# Binding an acidic surface on a phage tail protein

This site on a phage tail protein from Acetobacteraceae mixes carboxylates, small polar groups and exposed hydrocarbon. Burying a carboxylate strips away its water, so a binder must offer compensating partners while also fitting the greasy side chains nearby. All structures and effects here come from computer prediction, not measurement.

Target: MSINDAGLASASIGGIQQNVIAGSIKITQPGKNRERIATMQGLSPYAKVTYTFGKLSLTVQWVPGTSVTDLLSETDFTVELTTMDGRTFTFLECSFDKPYDVSIDEAQSELELTFNQLIES

Starting antibody Fv: VH: QVQLQESGPGLVKPSQTLSLTCTVSAYSVTKIRKMNWIRQHPGKGLEWIGYINDKVLTRYNPSLKSRVTISRDTSKNQFSLKLSSVTAADTAVYYCARTLHRKNSLSWGQGTTLTVSS VL: DIQMTQSPSSLSASVGDRVTITCRASQNIVIVLAWYQQKPGKVPKPLIYSATNLHSGVPSRFSGSGSGTDFTLTISSLQPEDVATYFCHQNFRLPQTFGAGTKLELK

The predicted pose of the binder on its target:
């Protein structure tokens, strides 16, 4: 299921509306991995459990009155994407984990954030 | 246990600037991810004023944005609210409230009453 | 702005009664809704987060339900210490907004 195919009716980052380029959206669901431990006598009954945050990549078209540095300074925020067909994708507990470069020559930036939970409604 | 205590002048005259502080005990202000200011009007309910996050980003209610400044002072372990050009409509109990991690709910301070009167 | 409409504005109930309080959001807030209890002369106390989850130390007679736009706080068996004003809070979009509150009294 691709958000990119449906087009966006709205997008909100940290409670603030943003102009997100619909074809730019990439989602990796959060996951729980179990890794079996290998020993000289075969696989151990013990497993290593790790949690992987989900990843959301999207491109924002910057509009007048929007501070790029303010957006990138948001912490522990919600992202909401609503498609033209009415589906809503809500990303909870989002964070920007990396410094980002913003090109002065381009009025847009590709952003990558992590999230803990995705709710489709 | 984190404790929040608001303080301020109690009474101000119209057109003055209100200045309130929120003193944090048993916790560093630098570890508070989001600190909100909220006011409770007599008979009208609750209004969110704004917040400051741990990266010193501020966000304000559009209805108050032109008059409000929220700040953090790490040396005093305090948050501050300034509201300019006050009127009688600004009479309220003012709270600081921290957003609880991973819950989006609030843990509230003790509140301080502000009256705007001639 | 997202308006939060709470009902009823006040109610009276007897000890042991099941009490329900509703909150409606003017826009879809998914599950990003909290409930608070404010006793007379006291500061608000968080009860419910994310629509359904009890905060630590909250009695199990309290419960929350709902998603999207319609939310309910339920007290399964009212106790005398539950006399308070209850209000809902959305933190899904800025500005954060609150319901007007429901004043709960004993008969």
């Amino acid at each position: 299921m691709s958000i990119n195919d449906a087009g966006l009716a709205s997008a909100s980052i940290g409670g603030i509306q943003q102009n997100v380029i619909a074809g730019s959206i990439k989602i990796t669901q959060p996951g729980k991995n179990r890794e079996r431990i290998a020993t000289m006598q075969g696989l151990s009954p013990y497993a290593k459990v790790t949690y992987t945050f989900g990843k959301l990549s999207l491109t924002v078209q910057w509009v007048p009155g929007t501070s790029v540095t303010d957006l990138l300074s948001e912490t522990d925020f919600t992202v909401e994407l609503t498609t033209m067909d009415g589906r809503t994708f809500t990303f909870l507990e989002c964070s920007f984990d990396k410094p980002y470069d913003v090109s002065i020559d381009e009025a847009q930036s590709e952003l990558e954030l992590t999230f803990n939970q995705l709710i489709e409604s | 246990q984190v404790q929040l205590q608001e303080s301020g002048p109690g009474l101000v005259k119209p057109s003055q600037t209100l200045s309130l502080t929120c003193t944090v005990s048993a916790y560093s202000v630098t570890k508070i991810r989001k600190m909100n200011w909220i006011r409770q009007h007599p008979g009208k309910g609750l209004e969110w004023i704004g917040y400051i996050n741990d990266k010193v980003l501020t966000r304000y209610n559009p209805s108050l944005k032109s008059r409000v400044t929220i700040s953090r002072d790490t040396s005093k372990n305090q948050f501050s609210l300034k509201l300019s050009s006050v009127t009688a409509a600004d009479t309220a109990v003012y709270y600081c409230a921290r957003t609880l991690h991973r819950k989006n709910s609030l843990s509230w301070g003790q509140g301080t009453t502000l009256t705007v009167s001639s | 702005d997202i308006q939060m409409t709470q009902s009823p504005s006040s109610l009276s109930a007897s000890v042991g009664d099941r009490v329900t309080i509703t909150c409606r959001a003017s826009q879809n807030i998914v599950i990003v809704l909290a409930w608070y209890q404010q006793k007379p002369g006291k500061v608000p106390k968080p009860l419910i987060y994310s629509a359904t989850n009890l905060h630590s130390g909250v009695p199990s007679r309290f419960s929350g339900s709902g998603s999207g736009t319609d939310f309910t706080l339920t007290i399964s068996s009212l106790q005398p210490e539950d006399v308070a004003t209850y209000f809902c809070h959305q933190n899904f979009r800025l500005p954060q907004t609150f319901g007007a509150g429901t004043k709960l009294e004993l008969k």

Numbering is sequential along each chain. Each variant is compared with the baseline, the best design so far.

## Heavy-chain loops and the target's acids

When heavy-chain R102M is applied, contact with the target should weaken. Arg102, in CDR-H3, packs against target Glu93 and forms a salt bridge with it. Methionine is long but neutral, so the lost charge is a likely cause, although the variant cannot be placed with confidence.

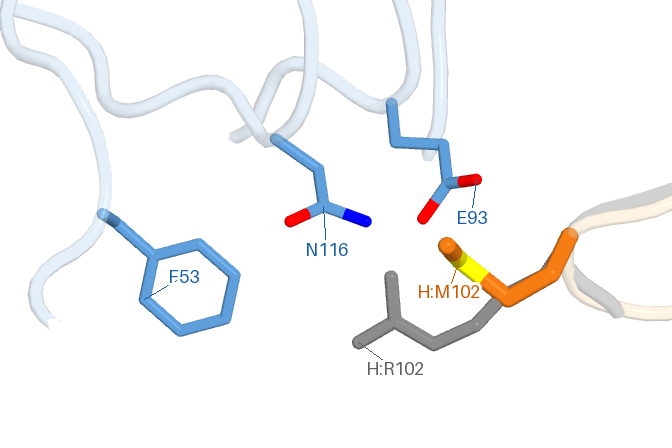
Heavy-chain R102M, overlaid on the earlier pose, with the old side chain gray, the new one orange and target Phe53, Glu93 and Asn116 blue. Each close-up shows one of several predicted models, with close polar atoms joined by dashes; only those that persist from model to model count as bonds in the text.

Under heavy-chain L57R with light-chain L94H, predicted affinity goes down. Leu57, in CDR-H2, rests on target Asp70, Ser73 and Glu74, while Leu94, in CDR-L3, only grazes target Gly14 to Ile16. Arginine would seem to suit those acids, but with paired swaps and no reliable pose, the loss remains unexplained.

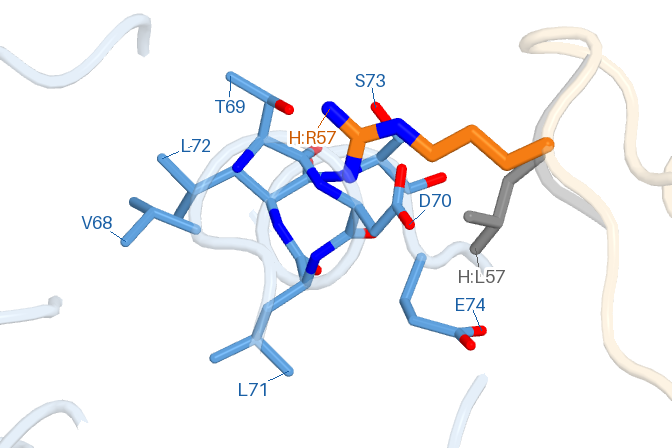
Heavy-chain L57R, overlaid on the earlier pose, beside target Asp70, Ser73 and Glu74.

Heavy-chain N53S lowers predicted affinity relative to the baseline. Asn53, in CDR-H2, hydrogen-bonds to the backbone of target Ser73. The new pose is uncertain, but serine may be too short to reach.

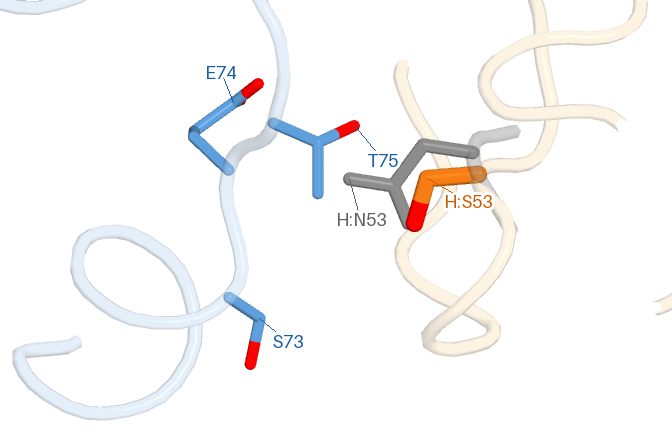
Heavy-chain N53S near target Ser73, Glu74 and Thr75.

## The helix-side loop and the strands

With heavy-chain D54K and light-chain F92R, binding should weaken. Asp54, in CDR-H2, hydrogen-bonds to target Thr75, and Phe92, in CDR-L3, lies against target Thr78 and Glu80. Lysine cannot accept a hydrogen bond, and arginine replaces a nonpolar ring with a charge. Either could matter, and no dependable pose separates them.

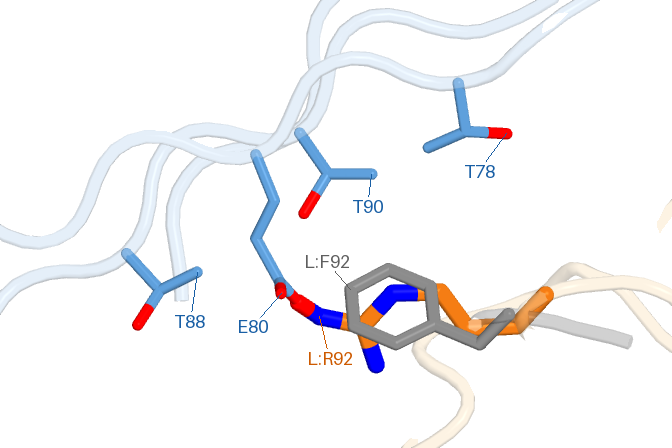
Light-chain F92R near target Thr78, Glu80 and Thr90.

Under heavy-chain K34R/R102K, modelled affinity falls. Lys34, in CDR-H1, hydrogen-bonds to the backbone of target Thr75 and Asp76, while Arg102 pairs with target Glu93. Both swaps keep the charge, which points to reach or shape, though the pose is unresolved.

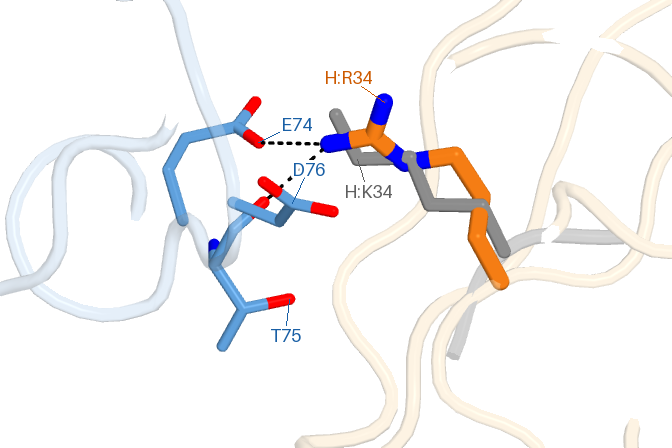
Heavy-chain K34R beside target Glu74, Thr75 and Asp76.

Heavy-chain N53L with light-chain F92Q leaves predicted affinity below the baseline. Leucine cannot make Asn53's hydrogen bond to target Ser73, and glutamine lacks the ring that Phe92 sets against the strands. Both are plausible costs, but no convincing complex emerges to show which counts.

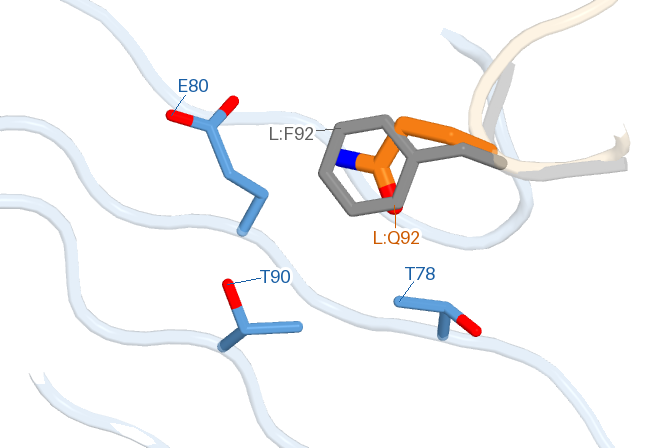
Light-chain F92Q, overlaid on the earlier pose, near target Thr78, Glu80 and Thr90.

When heavy-chain L57V is applied, the interface is expected to weaken. Valine is shorter and branches nearer the backbone, so it may fall short of target Asp70, Ser73 and Glu74, which leucine touches. Its own contacts are uncertain.

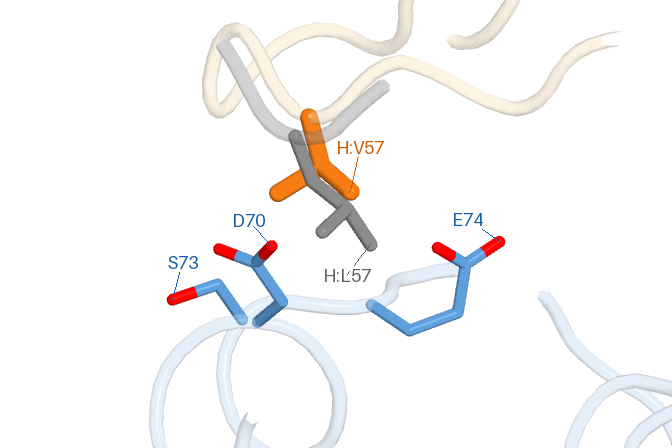
Heavy-chain L57V facing target Asp70, Ser73 and Glu74.

## Around target Asp76, Glu80 and Glu93

Under heavy-chain H101R/R102K, predicted affinity goes up, and both swaps enter the baseline. In CDR-H3, His101 only brushes target Asp76; Arg101 brushes Glu93 as well. Lys102 still packs against Glu93, but a hydrogen bond through the backbone replaces the salt bridge.

Elsewhere, heavy-chain Arg33 gains a salt bridge to target Asp76, and light-chain Val32 and Phe92 meet target Leu92. Heavy-chain Asp54 loses its bond to target Thr75, and light-chain Val30 leaves target Thr90. The gain may therefore come from the whole interface resettling. R102K also appeared in a weaker pair, so its value cannot be judged alone.

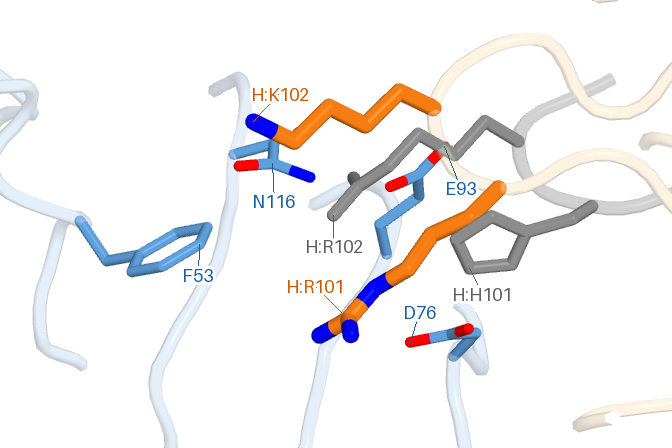
Heavy-chain H101R/R102K among target Phe53, Asp76, Glu93 and Asn116.

Heavy-chain Y51K with light-chain R93S puts predicted affinity far below the new baseline. Tyr51, in CDR-H2, hydrogen-bonds to target Glu74, and Arg93, in CDR-L3, forms a salt bridge with target Glu80. Lysine might still serve an acid, but serine has neither arginine's charge nor its reach. Without a trustworthy pose, that is only a suspicion.

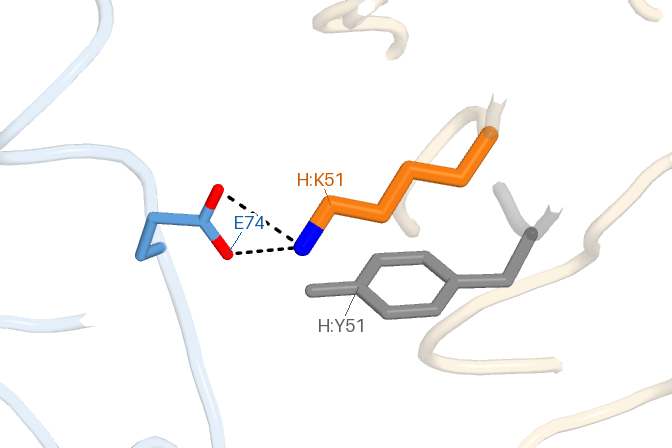
Heavy-chain Y51K near target Glu74.

With heavy-chain R33K and light-chain F92Y, binding should weaken sharply. Arg33, in CDR-H1, pairs with target Asp76, and Phe92 now covers target Thr78, Glu80, Thr90 and Leu92. Lysine lacks arginine's forked hydrogen-bonding head, and tyrosine adds a hydroxyl that may be costly to bury. The model cannot settle on a pose.

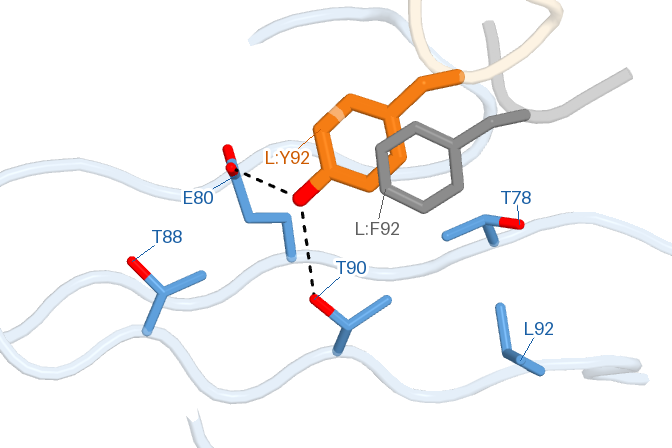
Light-chain F92Y among target Thr78, Glu80, Thr90 and Leu92.

## CDR-H2 along the helix

Under heavy-chain D54N/L57K, computed affinity rises, and the pair is carried forward. Asp54 had been left skimming target Thr75, whereas Asn54 hydrogen-bonds to it. Lys57 keeps leucine's packing on target Ser73 and forms a salt bridge with Asp70, though it no longer packs on Glu74. Heavy-chain Lys55 also gains hydrogen bonds to the backbone of target Leu72 and Glu74, and heavy-chain Arg33 packs against target Asp76.

Removing a negative charge and adding a positive one plausibly suits this acidic stretch, but neither swap is isolated. Earlier weaker pairs included Lys54 or Arg57, so added charge is no guarantee.

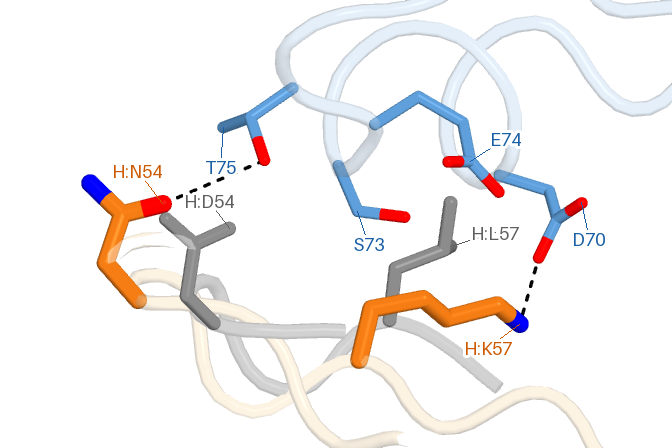
Heavy-chain D54N/L57K beside target Asp70, Ser73, Glu74 and Thr75.

Heavy-chain N53F drops predicted affinity far beneath the baseline, with no secure pose. A bulky ring cannot reproduce the hydrogen bond to the backbone of target Ser73. Taken with the serine and leucine variants, this suggests that asparagine's length and amide both matter.

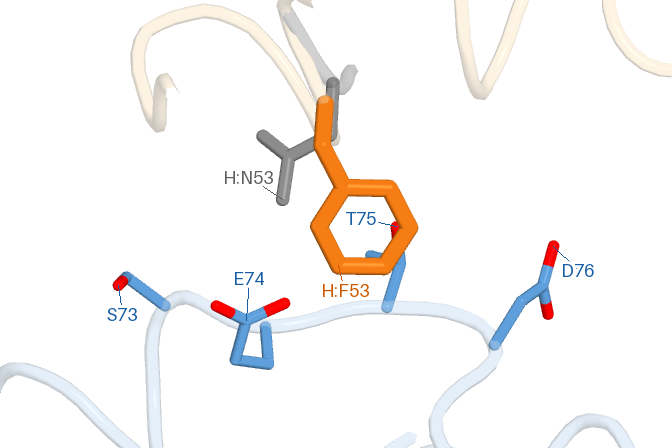
Heavy-chain N53F, overlaid on the earlier pose, near target Ser73, Glu74 and Thr75.

## The strands around target Leu92 and Ile119

When light-chain V30L/F92R is applied, contact with the target should weaken greatly. Val30, in CDR-L1, touches target Ile119, and Phe92 sits on target Glu80, Thr90 and Leu92. The variant's placement is unclear. Arginine could pair with Glu80 but may cover the nonpolar surface poorly, and the larger leucine may crowd Ile119.

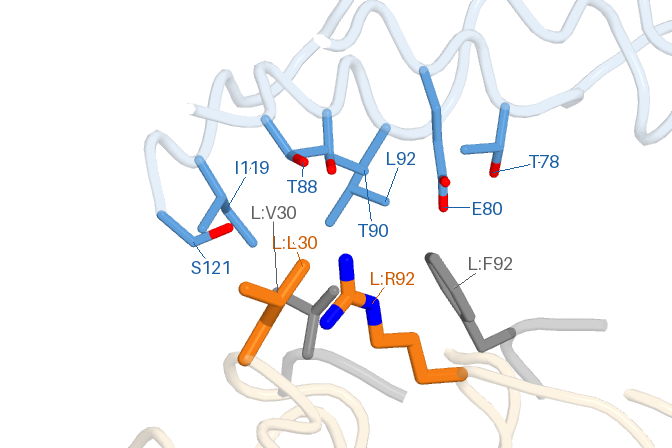
Light-chain V30L/F92R near target Glu80, Thr90, Leu92 and Ile119.

Under heavy-chain K102N with light-chain I31M, predicted affinity falls steeply. Lys102 bonds through the backbone to target Glu93 and lies against Asn116, while Ile31, in CDR-L1, packs on target Ile119. Asparagine gives up length and charge, and methionine trades a branched shape for a flexible one. No firm pose shows which matters.

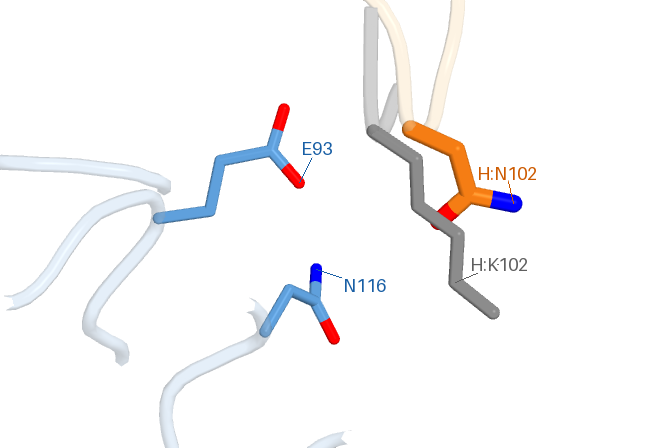
Heavy-chain K102N, overlaid on the earlier pose, beside target Glu93 and Asn116.

Light-chain I31L/R93Q leaves modelled affinity far below the baseline, and the complex is poorly defined. Leucine moves the branch that meets target Ile119, and neutral glutamine cannot form the salt bridge to target Glu80. Both variants that remove Arg93 fare much worse, which suggests the charge matters, although each carries a second swap.

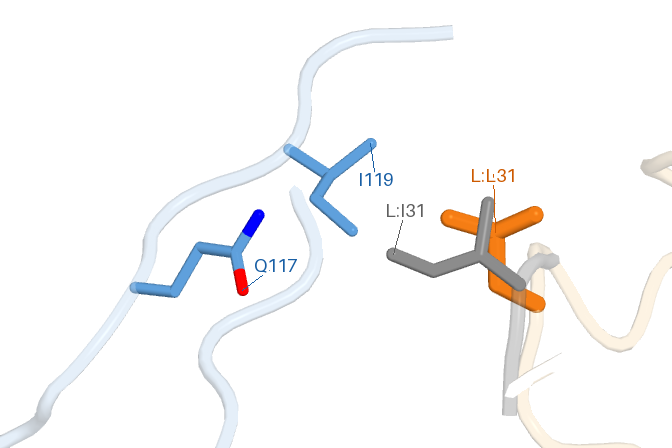
Light-chain I31L near target Gln117 and Ile119.

## Target Glu93 and Asp76 revisited

With heavy-chain N104Q, binding should strengthen, and the swap joins the baseline. Asn104, in CDR-H3, scarcely reaches target Glu93, whereas Gln104 packs against it. The extra methylene probably closes a gap while keeping a polar tip. The gain comes even though heavy-chain Tyr51 loses its hydrogen bond to target Glu74 and heavy-chain Arg33 its packing on target Asp76.

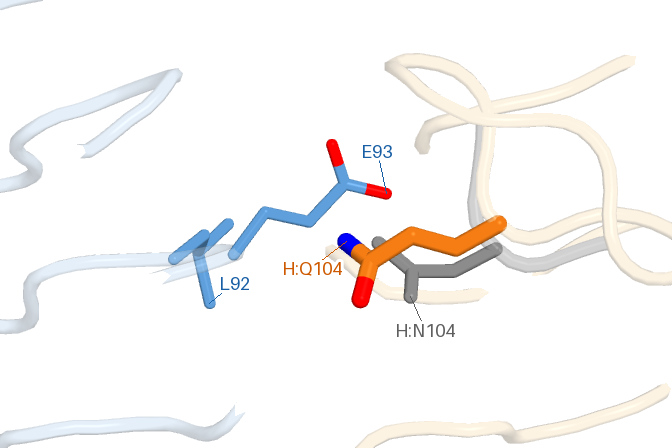
Heavy-chain N104Q beside target Leu92 and Glu93.

Under heavy-chain R33Y, predicted affinity drops sharply. Arg33 forms a salt bridge with target Asp76 and now a hydrogen bond with Ser95. Tyrosine yields no credible pose. Since the lysine variant also fared poorly, albeit in a pair, arginine's charge and geometry may both be needed.

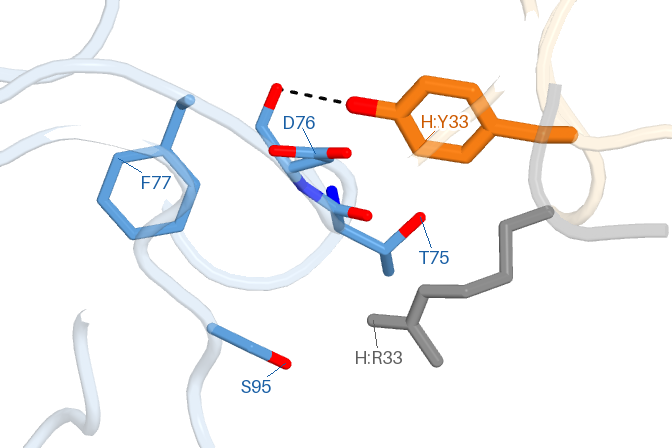
Heavy-chain R33Y near target Thr75, Asp76 and Ser95.

## What the target wants

The best design carries heavy-chain D54N/L57K/H101R/R102K/N104Q and the original light chain. It is predicted to bind far better than the start, with moderate confidence in its interface.

Final design: VH: QVQLQESGPGLVKPSQTLSLTCTVSAYSVTKIRKMNWIRQHPGKGLEWIGYINNKVKTRYNPSLKSRVTISRDTSKNQFSLKLSSVTAADTAVYYCARTLRKKQSLSWGQGTTLTVSS VL: DIQMTQSPSSLSASVGDRVTITCRASQNIVIVLAWYQQKPGKVPKPLIYSATNLHSGVPSRFSGSGSGTDFTLTISSLQPEDVATYFCHQNFRLPQTFGAGTKLELK

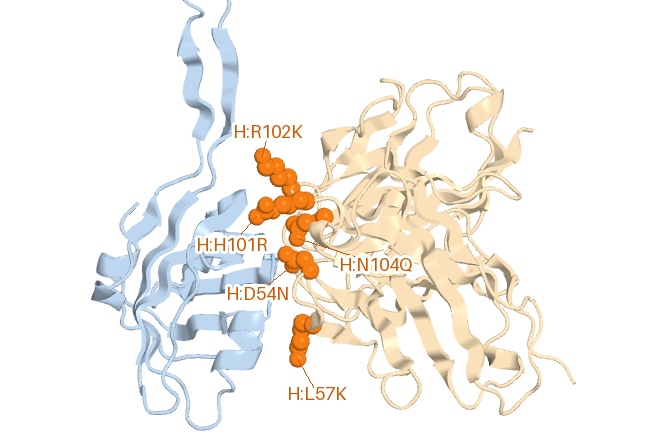
The final complex, with the target pale blue, the binder pale orange and the changed side chains as orange spheres.

The predictions favor long, positive side chains facing the target's acids. In the final model, heavy-chain Arg33 and Arg101 pair with Asp76, heavy-chain Lys57 with Asp70, heavy-chain Arg59 with Asp70 and Glu74, and light-chain Arg93 with Glu80. Heavy-chain Lys102 and Gln104 reach Glu93, while heavy-chain Arg101 and Lys102 also pack on target Phe53.

Along target Leu72 to Asp76, they favor well-placed hydrogen-bonding groups: heavy-chain Lys34, Asn53 and Lys55 for the backbone, and Asn54 for Thr75. On the strands they favor nonpolar shapes, with light-chain Val30 and Ile31 on target Ile119, and Val32 and Phe92 on target Leu92.

Single swaps argue against methionine at heavy-chain 102, tyrosine at 33, valine at 57, and serine or phenylalanine at 53. Paired swaps argue, less directly, against replacing light-chain Ile31, Phe92 or Arg93. Positive charge appears to help only where the side chain also fits.